Mutating a minibinder against a MerR family regulator

The target was a MerR family transcriptional regulator from Enterobacterales, or possibly one domain of it.

Target sequence: MSYHTTDTVCAIAGILPATLRNWRRAGLIAAPDKVEGYGASQIMRILNLREMSAEGATLSEIRLRLHGKVLSAQSGWQCRQEELIEQLRHPSDELLQNRIRQVGTDYSSDDFVNCYLRPLNLWLRDDKSPDAALRLERFHRAVYKHACRVIGAAYRRKTVPMFLEAISVTDPTEIWMEAIRLTGQGCRLEVSPQPTGIPANAGLRYEHHLMWCGAGISQLMLWNYRHRLRDGLPVRLSGPDQNLLAPGR

Starting binder sequence: MEEIERKIDDQEYDVGGVEFKIRKYKKLLAEQPGLTDAQRKQIKRFLAESKIELVEDQIKLIKLIIEYLKQ

Predicted structure:
């Protein structure tokens, strides 16, 4: 019978410690054993809660579902996204930041980034209505601030050191959204957010070195990646263009 | 109390954000090439201001923890 620390459970589930505490406060999981920590049955419950929340159901909706009630009202990530779009029509950056923090601590980091932040970023970039550019800028600042907060807090915990390097981006906020995602997976990050054209020389200072490719990868950069990999450096390609690196491509 | 525990969680993230800013300014001073003397002075001012902000936010966190322990 194996038991695990809060940090280990959070890394397994891809959630922040604050998220795990929010799930406990919502009555969705029991407190851990004070001496032993989380057992296997609690970890399975946590993983089930992650799956139940993956479609964007709120903690209240999940609680009702667990008590046998079925809500017929439309819910999910579209509702969460519409709530933030409406908040962006309001001038308060404080309320915007609080809403992003609330969602960021209620869901897994994968779901928060991939189902909430990234689709919102795309929608806001395509918005043609009056003041759309201002709303996009306010969203970008709020995402950056949230990234700073979660990255900073990760240095106070037992986390895995990771270097996240922008190799190519069209939207710098892509890097900060990826940083939020990785931090929720138990990493503490050093971020190089601006492509320089020359890959950073981080050596073995980090357990992982992610090279983010969001706007393509040059042949020179691909050559550098392959040589660093052969040299035993802990490099990986990441981002939407990682399929360009499959063998035979 | 659950509300005070949430406030503590939020304040820990606020402290984290200031710590991130301090690390950023220290890295700029140590590693950024081509900084003018005026730019270097301004970044040193931002760093000093951030260190004050850190102390203020740490005091807020301590006060929340004391309030929690009194319950």
């Amino acid at each position: 019978m194996s038991y695990h620390t809060t940090d280990t459970v959070c890394a397994i589930a891809g959630i922040l410690p604050a998220t795990l505490r929010n799930w406990r406060r919502a009555g969705l999981i029991a407190a851990p054993d004070k001496v032993e920590g989380y057992g296997a049955s609690q970890i399975m419950r946590i993983l089930n809660l992650r799956e139940m929340s993956a479609e964007g159901a709120t903690l209240s909706e999940i609680r009702l579902r667990l008590h046998g009630k079925v809500l017929s009202a439309q819910s999910g990530w579209q509702c969460r996204q519409e709530e933030l779009i409406e908040q962006l029509r309001h001038p308060s950056d404080e309320l915007l930041q609080n809403r992003i923090r609330q969602v960021g601590t209620d869901y897994s980091s994968d779901d928060f980034v991939n189902c909430y932040l990234r689709p919102l970023n795309l929608w806001l970039r395509d918005d043609k209505s009056p003041d759309a550019a201002l709303r996009l800028e306010r969203f970008h600042r709020a995402v950056y601030k949230h990234a700073c907060r979660v990255i900073g807090a990760a240095y106070r915990r037992k986390t895995v050191p990771m270097f996240l390097e922008a190799i190519s981006v069209t939207d710098p906020t892509e890097i900060w959204m990826e940083a939020i995602r990785l931090t929720g997976q138990g990493c503490r990050l050093e971020v190089s957010p601006q492509p320089t054209g020359i890959p950073a020389n981080a050596g073995l200072r980090y357990e992982h070195h992610l090279m983010w490719c969001g706007a393509g990868i040059s042949q020179l950069m691909l050559w550098n990646y392959r040589h660093r990999l052969r040299d035993g450096l802990p490099v990986r390609l990441s981002g939407p263009d990682q399929n360009l690196l499959a063998p035979g491509r | 109390m659950e509300e005070i525990e949430r406030k503590i969680d939020d304040q820990e993230y606020d402290v984290g954000g200031v710590e991130f800013k301090i690390r950023k300014y220290k890295k700029l001073l140590a590693e950024q090439p081509g900084l003018t003397d005026a730019q270097r002075k301004q970044i040193k001012r931002f760093l000093a201001e951030s260190k004050i902000e850190l102390v203020e936010d740490q005091i807020k966190l301590i006060k929340l923890i004391i309030e929690y322990l009194k319950q």

All structures and effects described here were predicted computationally and judged at the binding interface, not measured.

Trial 1 combined D9E, R23K and Q42E and was predicted to bind far worse than the starting design, which remained the baseline. Binder D9 had formed salt bridges with target R21 and R25, binder R23 had rested against target Y155, and binder Q42 had no steady contact. The variant could not be placed reliably, leaving the cause unresolved.

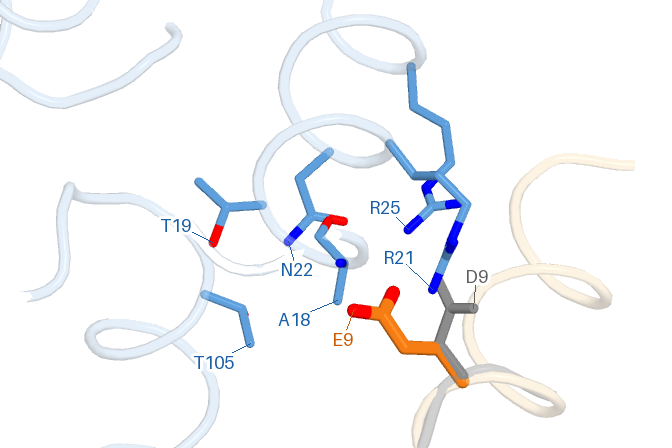
D9E is overlaid on the baseline pose near target R21 and R25, with the old side chain gray, the new one orange and target residues blue. In every panel, a dashed line is a polar contact in that particular model; the text follows the consensus of the predictions, so the two can differ.

Trial 2, with R6Y, E19D and F20I, was computed to be strongly unfavorable. Binder F20 had nestled against target C148, I151 and W176, while binder E19 paired with target R156. No dependable arrangement emerged, perhaps because the shorter replacements could not reach those partners.

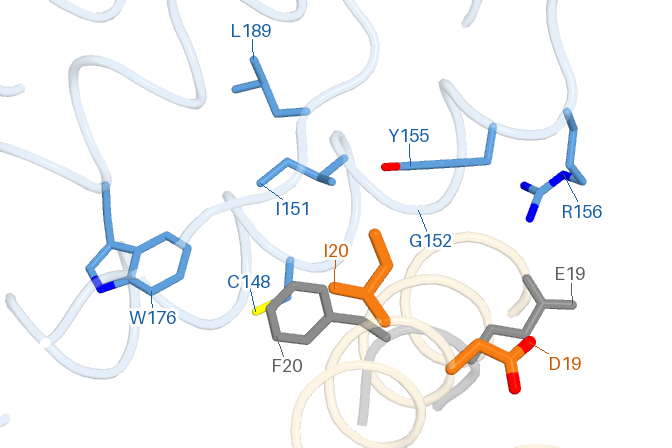
F20I and E19D are shown with target C148, I151, R156 and W176.

Trial 3 introduced E5Q, V15D and G17W, and predicted binding was far worse. All three original residues had only grazed the target, G17 at target C148 and R149. Tryptophan may not have fit where glycine sat, but the variant's position was too uncertain to tell.

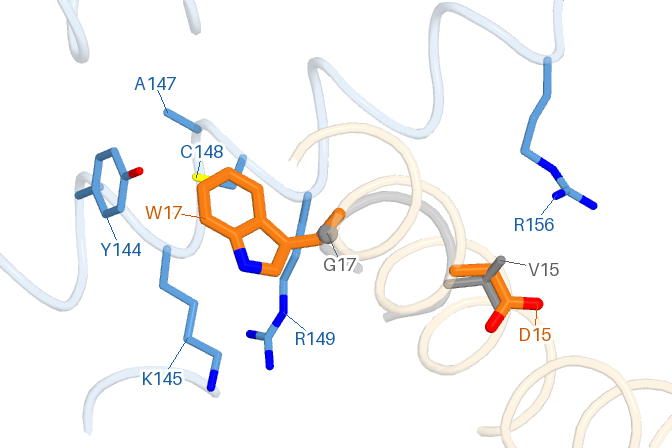
G17W and V15D are overlaid near target C148, R149 and R156.

Trial 4, V15E alone, was predicted to bind better and became the baseline. On the binder's first helix, valine had merely brushed target R156, whereas glutamate formed a salt bridge with it. A longer, negative side chain plausibly suited that positive neighbor.

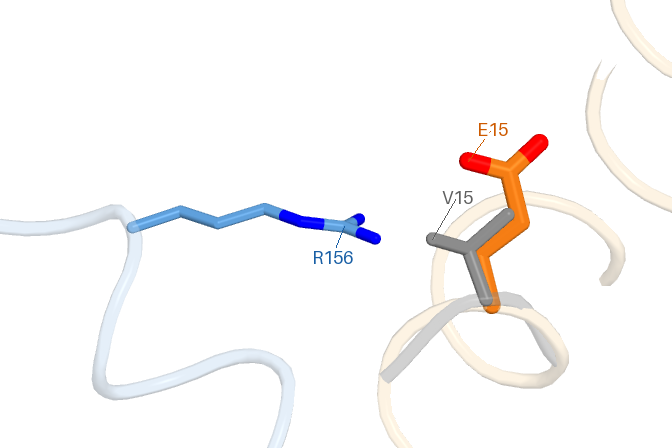
V15E is shown beside target R156.

Trial 5 made Y13M, D14F and F20L, a set computed to be highly unfavorable. Binder Y13 had lain against target residues including R149 and A153, and binder D14 had bridged target R101 and R149. Removing that acid and both original aromatic rings may explain why no credible complex was found.

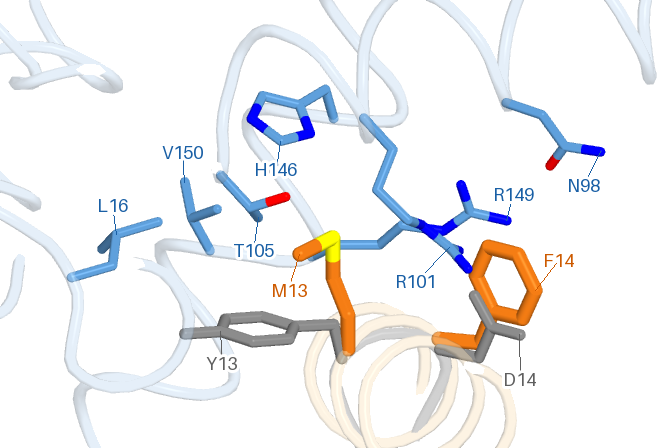
Y13M and D14F are overlaid near target R101, R149 and V150.

Trial 6, carrying D14Q, G16N and R23Y, was predicted to bind much worse. It neutralized binder D14, added a side chain near target G152 and A153, and replaced the arginine facing target Y155. Without a trustworthy pose, these effects could not be separated.

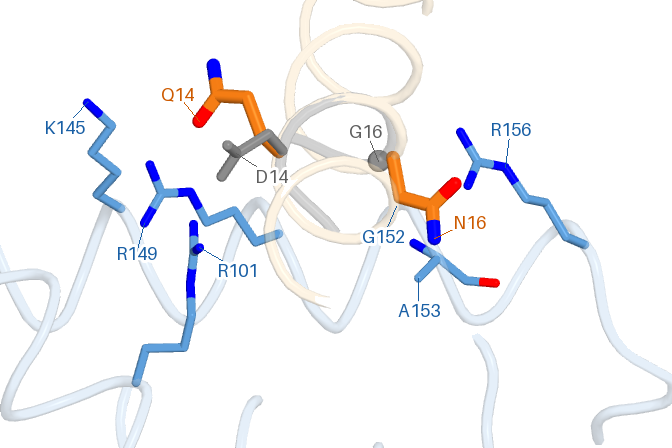
G16N and D14Q are overlaid near target R101, R149, G152 and R156.

In trial 7, F46L was computed to be favorable and was kept. Neither residue at this second-helix position touched the target steadily. Elsewhere, binder E5 gained salt bridges to target R24 and R25 and binder R6 settled against target R25, while binder D10 and Y13 lost some packing. The benefit was presumably indirect.

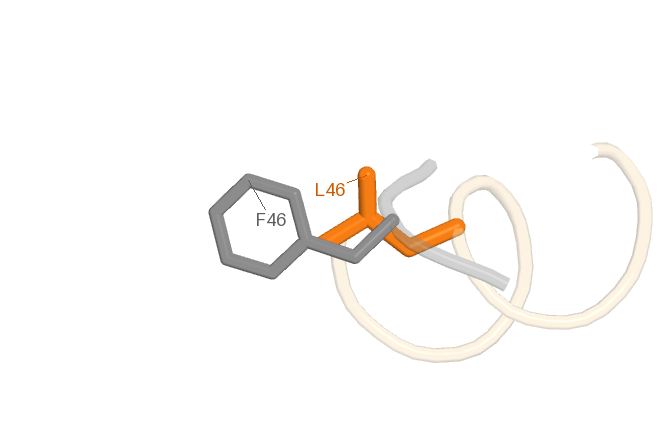
F46L is shown with no target residue close enough to draw.

Trial 8 brought Y13F, E19P and K27M and was predicted to bind far worse. Binder Y13 had hydrogen-bonded to target H146, and binder E19 and K27 had paired with target R156 and E190, respectively. The replacements lacked those polar groups, and proline tends to disrupt helices. Either could explain why the model found no convincing placement.

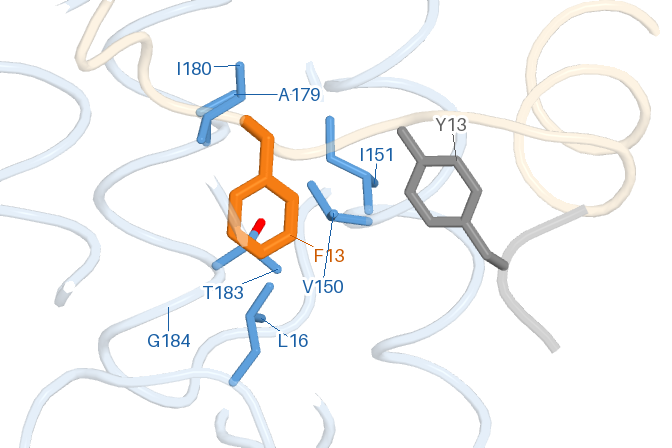
Y13F is overlaid near target L16, V150 and I151.

Trial 9, with D10Q, E19K and Q58Y, was computed to be unfavorable. Binder Q10 made a hydrogen bond to target R101 in place of a salt bridge, and binder K19 put a positive charge beside target R156, where an acid had been. Binder Y58 made no steady contact. Poorer charge matching was the likely cost.

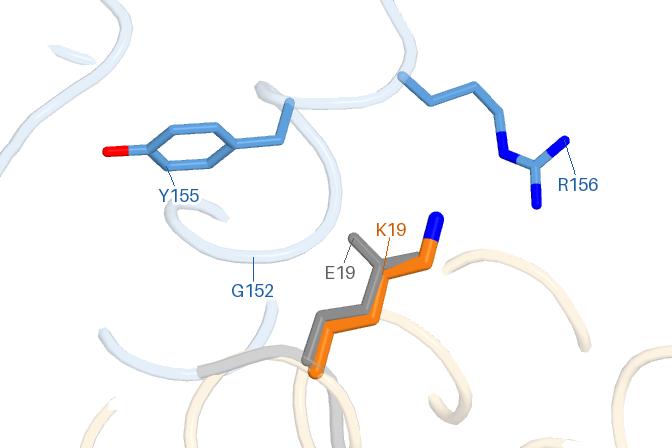
E19K is shown with target G152, Y155 and R156.

Trial 10 combined V18T, I22V and I62K and was predicted to bind better, so all three joined the baseline. None of these positions contacted the target steadily before or after, and the contacts did not explain the gain.

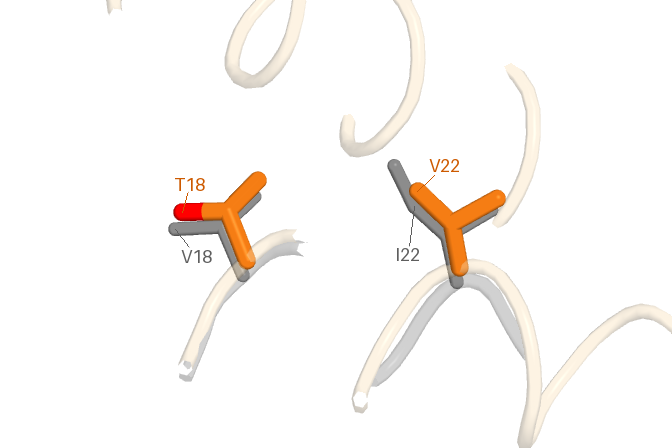
V18T and I22V are shown with no target residue within drawing distance.

Trial 11 tested G16D, which was predicted to bind worse. The aspartate pressed against target G152, A153 and R156 and formed a salt bridge with the last. However, the binder shifted, and its E5 and E12 lost salt bridges to target R24 and R21, respectively. The losses elsewhere apparently outweighed an attractive local contact.

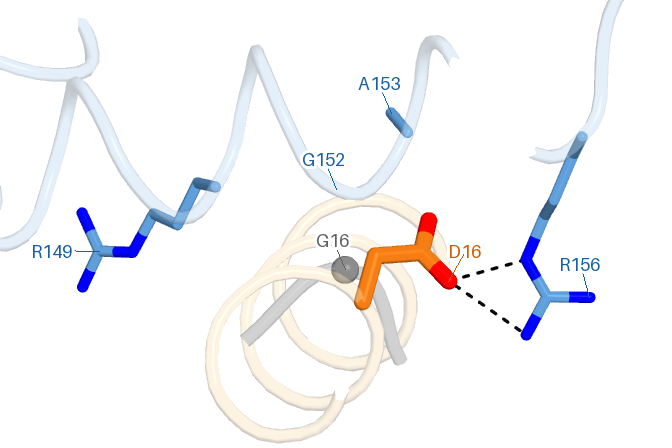
G16D is shown with target R149, G152, A153 and R156.

Trial 12 grouped D9E, G16D and K24L, was computed to be favorable, and became the baseline. Binder E9 kept the salt bridges to target R21 and R25, and binder D16 again engaged target R156. Binder L24 packed against target W176, whereas lysine had only skimmed target Y144. The pose shifted, with binder D14 replacing D10 as the partner of target R101 and binder K21 meeting target Y144. Since G16D alone had been unfavorable, one or both companions changed the balance, possibly through leucine's hydrophobic contact.

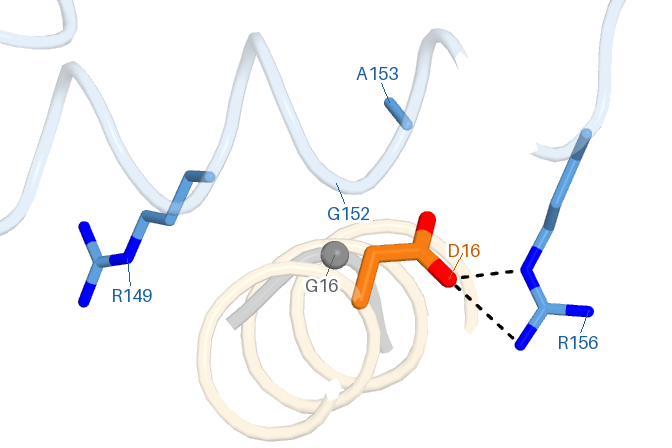
G16D appears among target R149, G152, A153 and R156.

Trial 13, with E9M, R23K and K27M, was predicted to bind far worse. Binder M9 still lay against target R21 but lost the salt bridges there and at target R25. Binder M27 gave up the pairing with target E190, and binder K23 scarcely reached target Y155. Methionine seemed a poor substitute for charge, though no mutation was isolated.

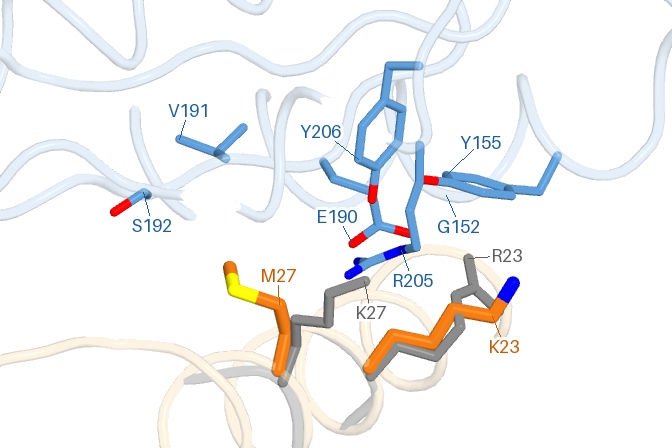
K27M and R23K are shown with target Y155, E190 and V191.

Trial 14 made Y13E, Y25I and G34F and was computed to be strongly unfavorable. Binder Y13 had packed against target R149 and A153, binder Y25 had hydrogen-bonded to target Y144, and binder loop residue G34 had sat near target T196 and I198. Lost tyrosine contacts or added loop bulk could have mattered, but the new geometry was unresolved.

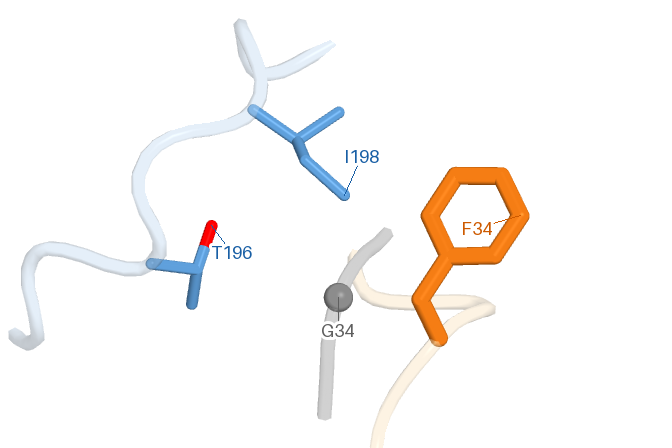
G34F is overlaid near target T196 and I198.

Trial 15 introduced E9R, F20W and L35E, and predicted binding was much worse. No reliable complex emerged. Arginine at binder position 9 would be expected to repel target R21 and R25, and tryptophan might have crowded target C148 and I151. Binder L35 had made only glancing contacts.

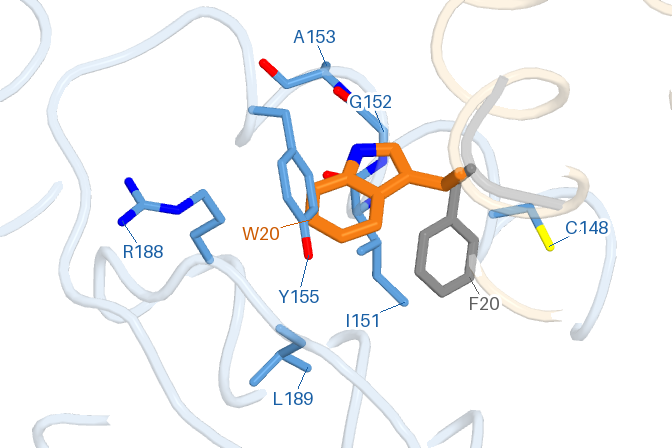
F20W is overlaid near target C148, I151 and Y155.

In trial 16, G17E alone was computed to be highly unfavorable. The glycine had sat beside target C148 and R149, and the variant had no well-defined placement despite offering an acid near an arginine. Together with the earlier G17W variant, this suggested too little room for a sizable side chain.

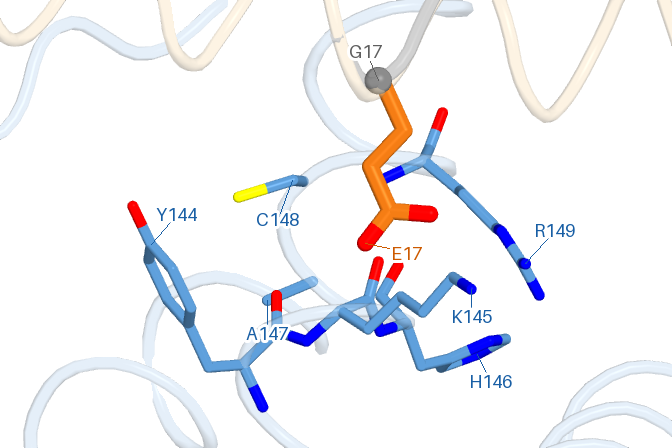
G17E is overlaid near target K145, C148 and R149.

Trial 17, with D16L, F20V and Q32E, was predicted to bind far worse. It removed the acid facing target R156, shrank the side chain on target C148, I151 and W176, and altered a loop residue that had hydrogen-bonded to target S192. Any of these could have contributed, and the new contacts could not be established.

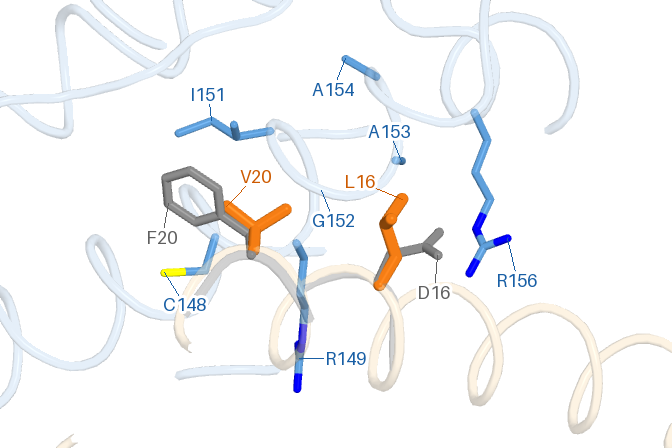
F20V and D16L are overlaid near target C148, I151 and R156.

The best design came from trial 12 and was predicted to bind far better than the start, with a confidently modelled interface. It carried D9E, V15E, G16D, V18T, I22V, K24L, F46L and I62K.

Final binder sequence: MEEIERKIEDQEYDEDGTEFKVRLYKKLLAEQPGLTDAQRKQIKRLLAESKIELVEDQIKLKKLIIEYLKQ

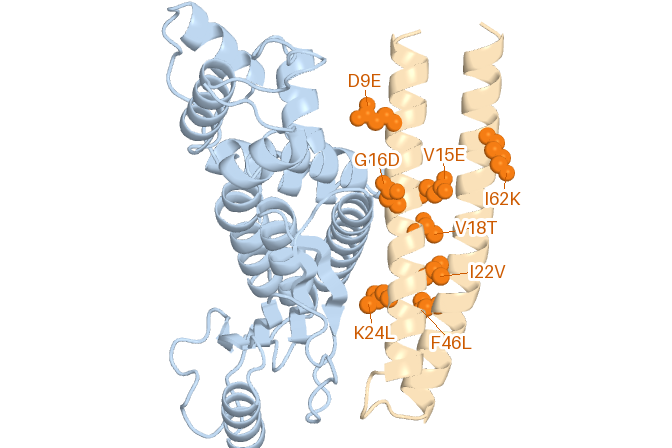
The whole final complex shows the target in pale blue, the binder in pale orange and side chains differing from the start as orange spheres.

Overall, the predictions favored a first helix presenting acids to the target's arginines: binder position 9 to target R21 and R25, position 14 to target R101 and R149, and position 16 to target R156. Aspartate at 16 was favorable only alongside D9E and K24L. Glutamate at 15 helped when introduced, although its salt bridge was not among the final contacts. Binder K27 supplied the opposite charge for target E190.

Among these charges, the favored packing came from binder Y13 on target R149 and A153, binder F20 on target C148, I151 and W176, binder R23 on target Y155, and binder L24 on target W176. Every replacement of binder Y13, F20, R23 or K27 fared badly, though always with other mutations. The predictions argued for keeping glycine at binder position 17, and against neutralizing or reversing the acids that faced the target's arginines.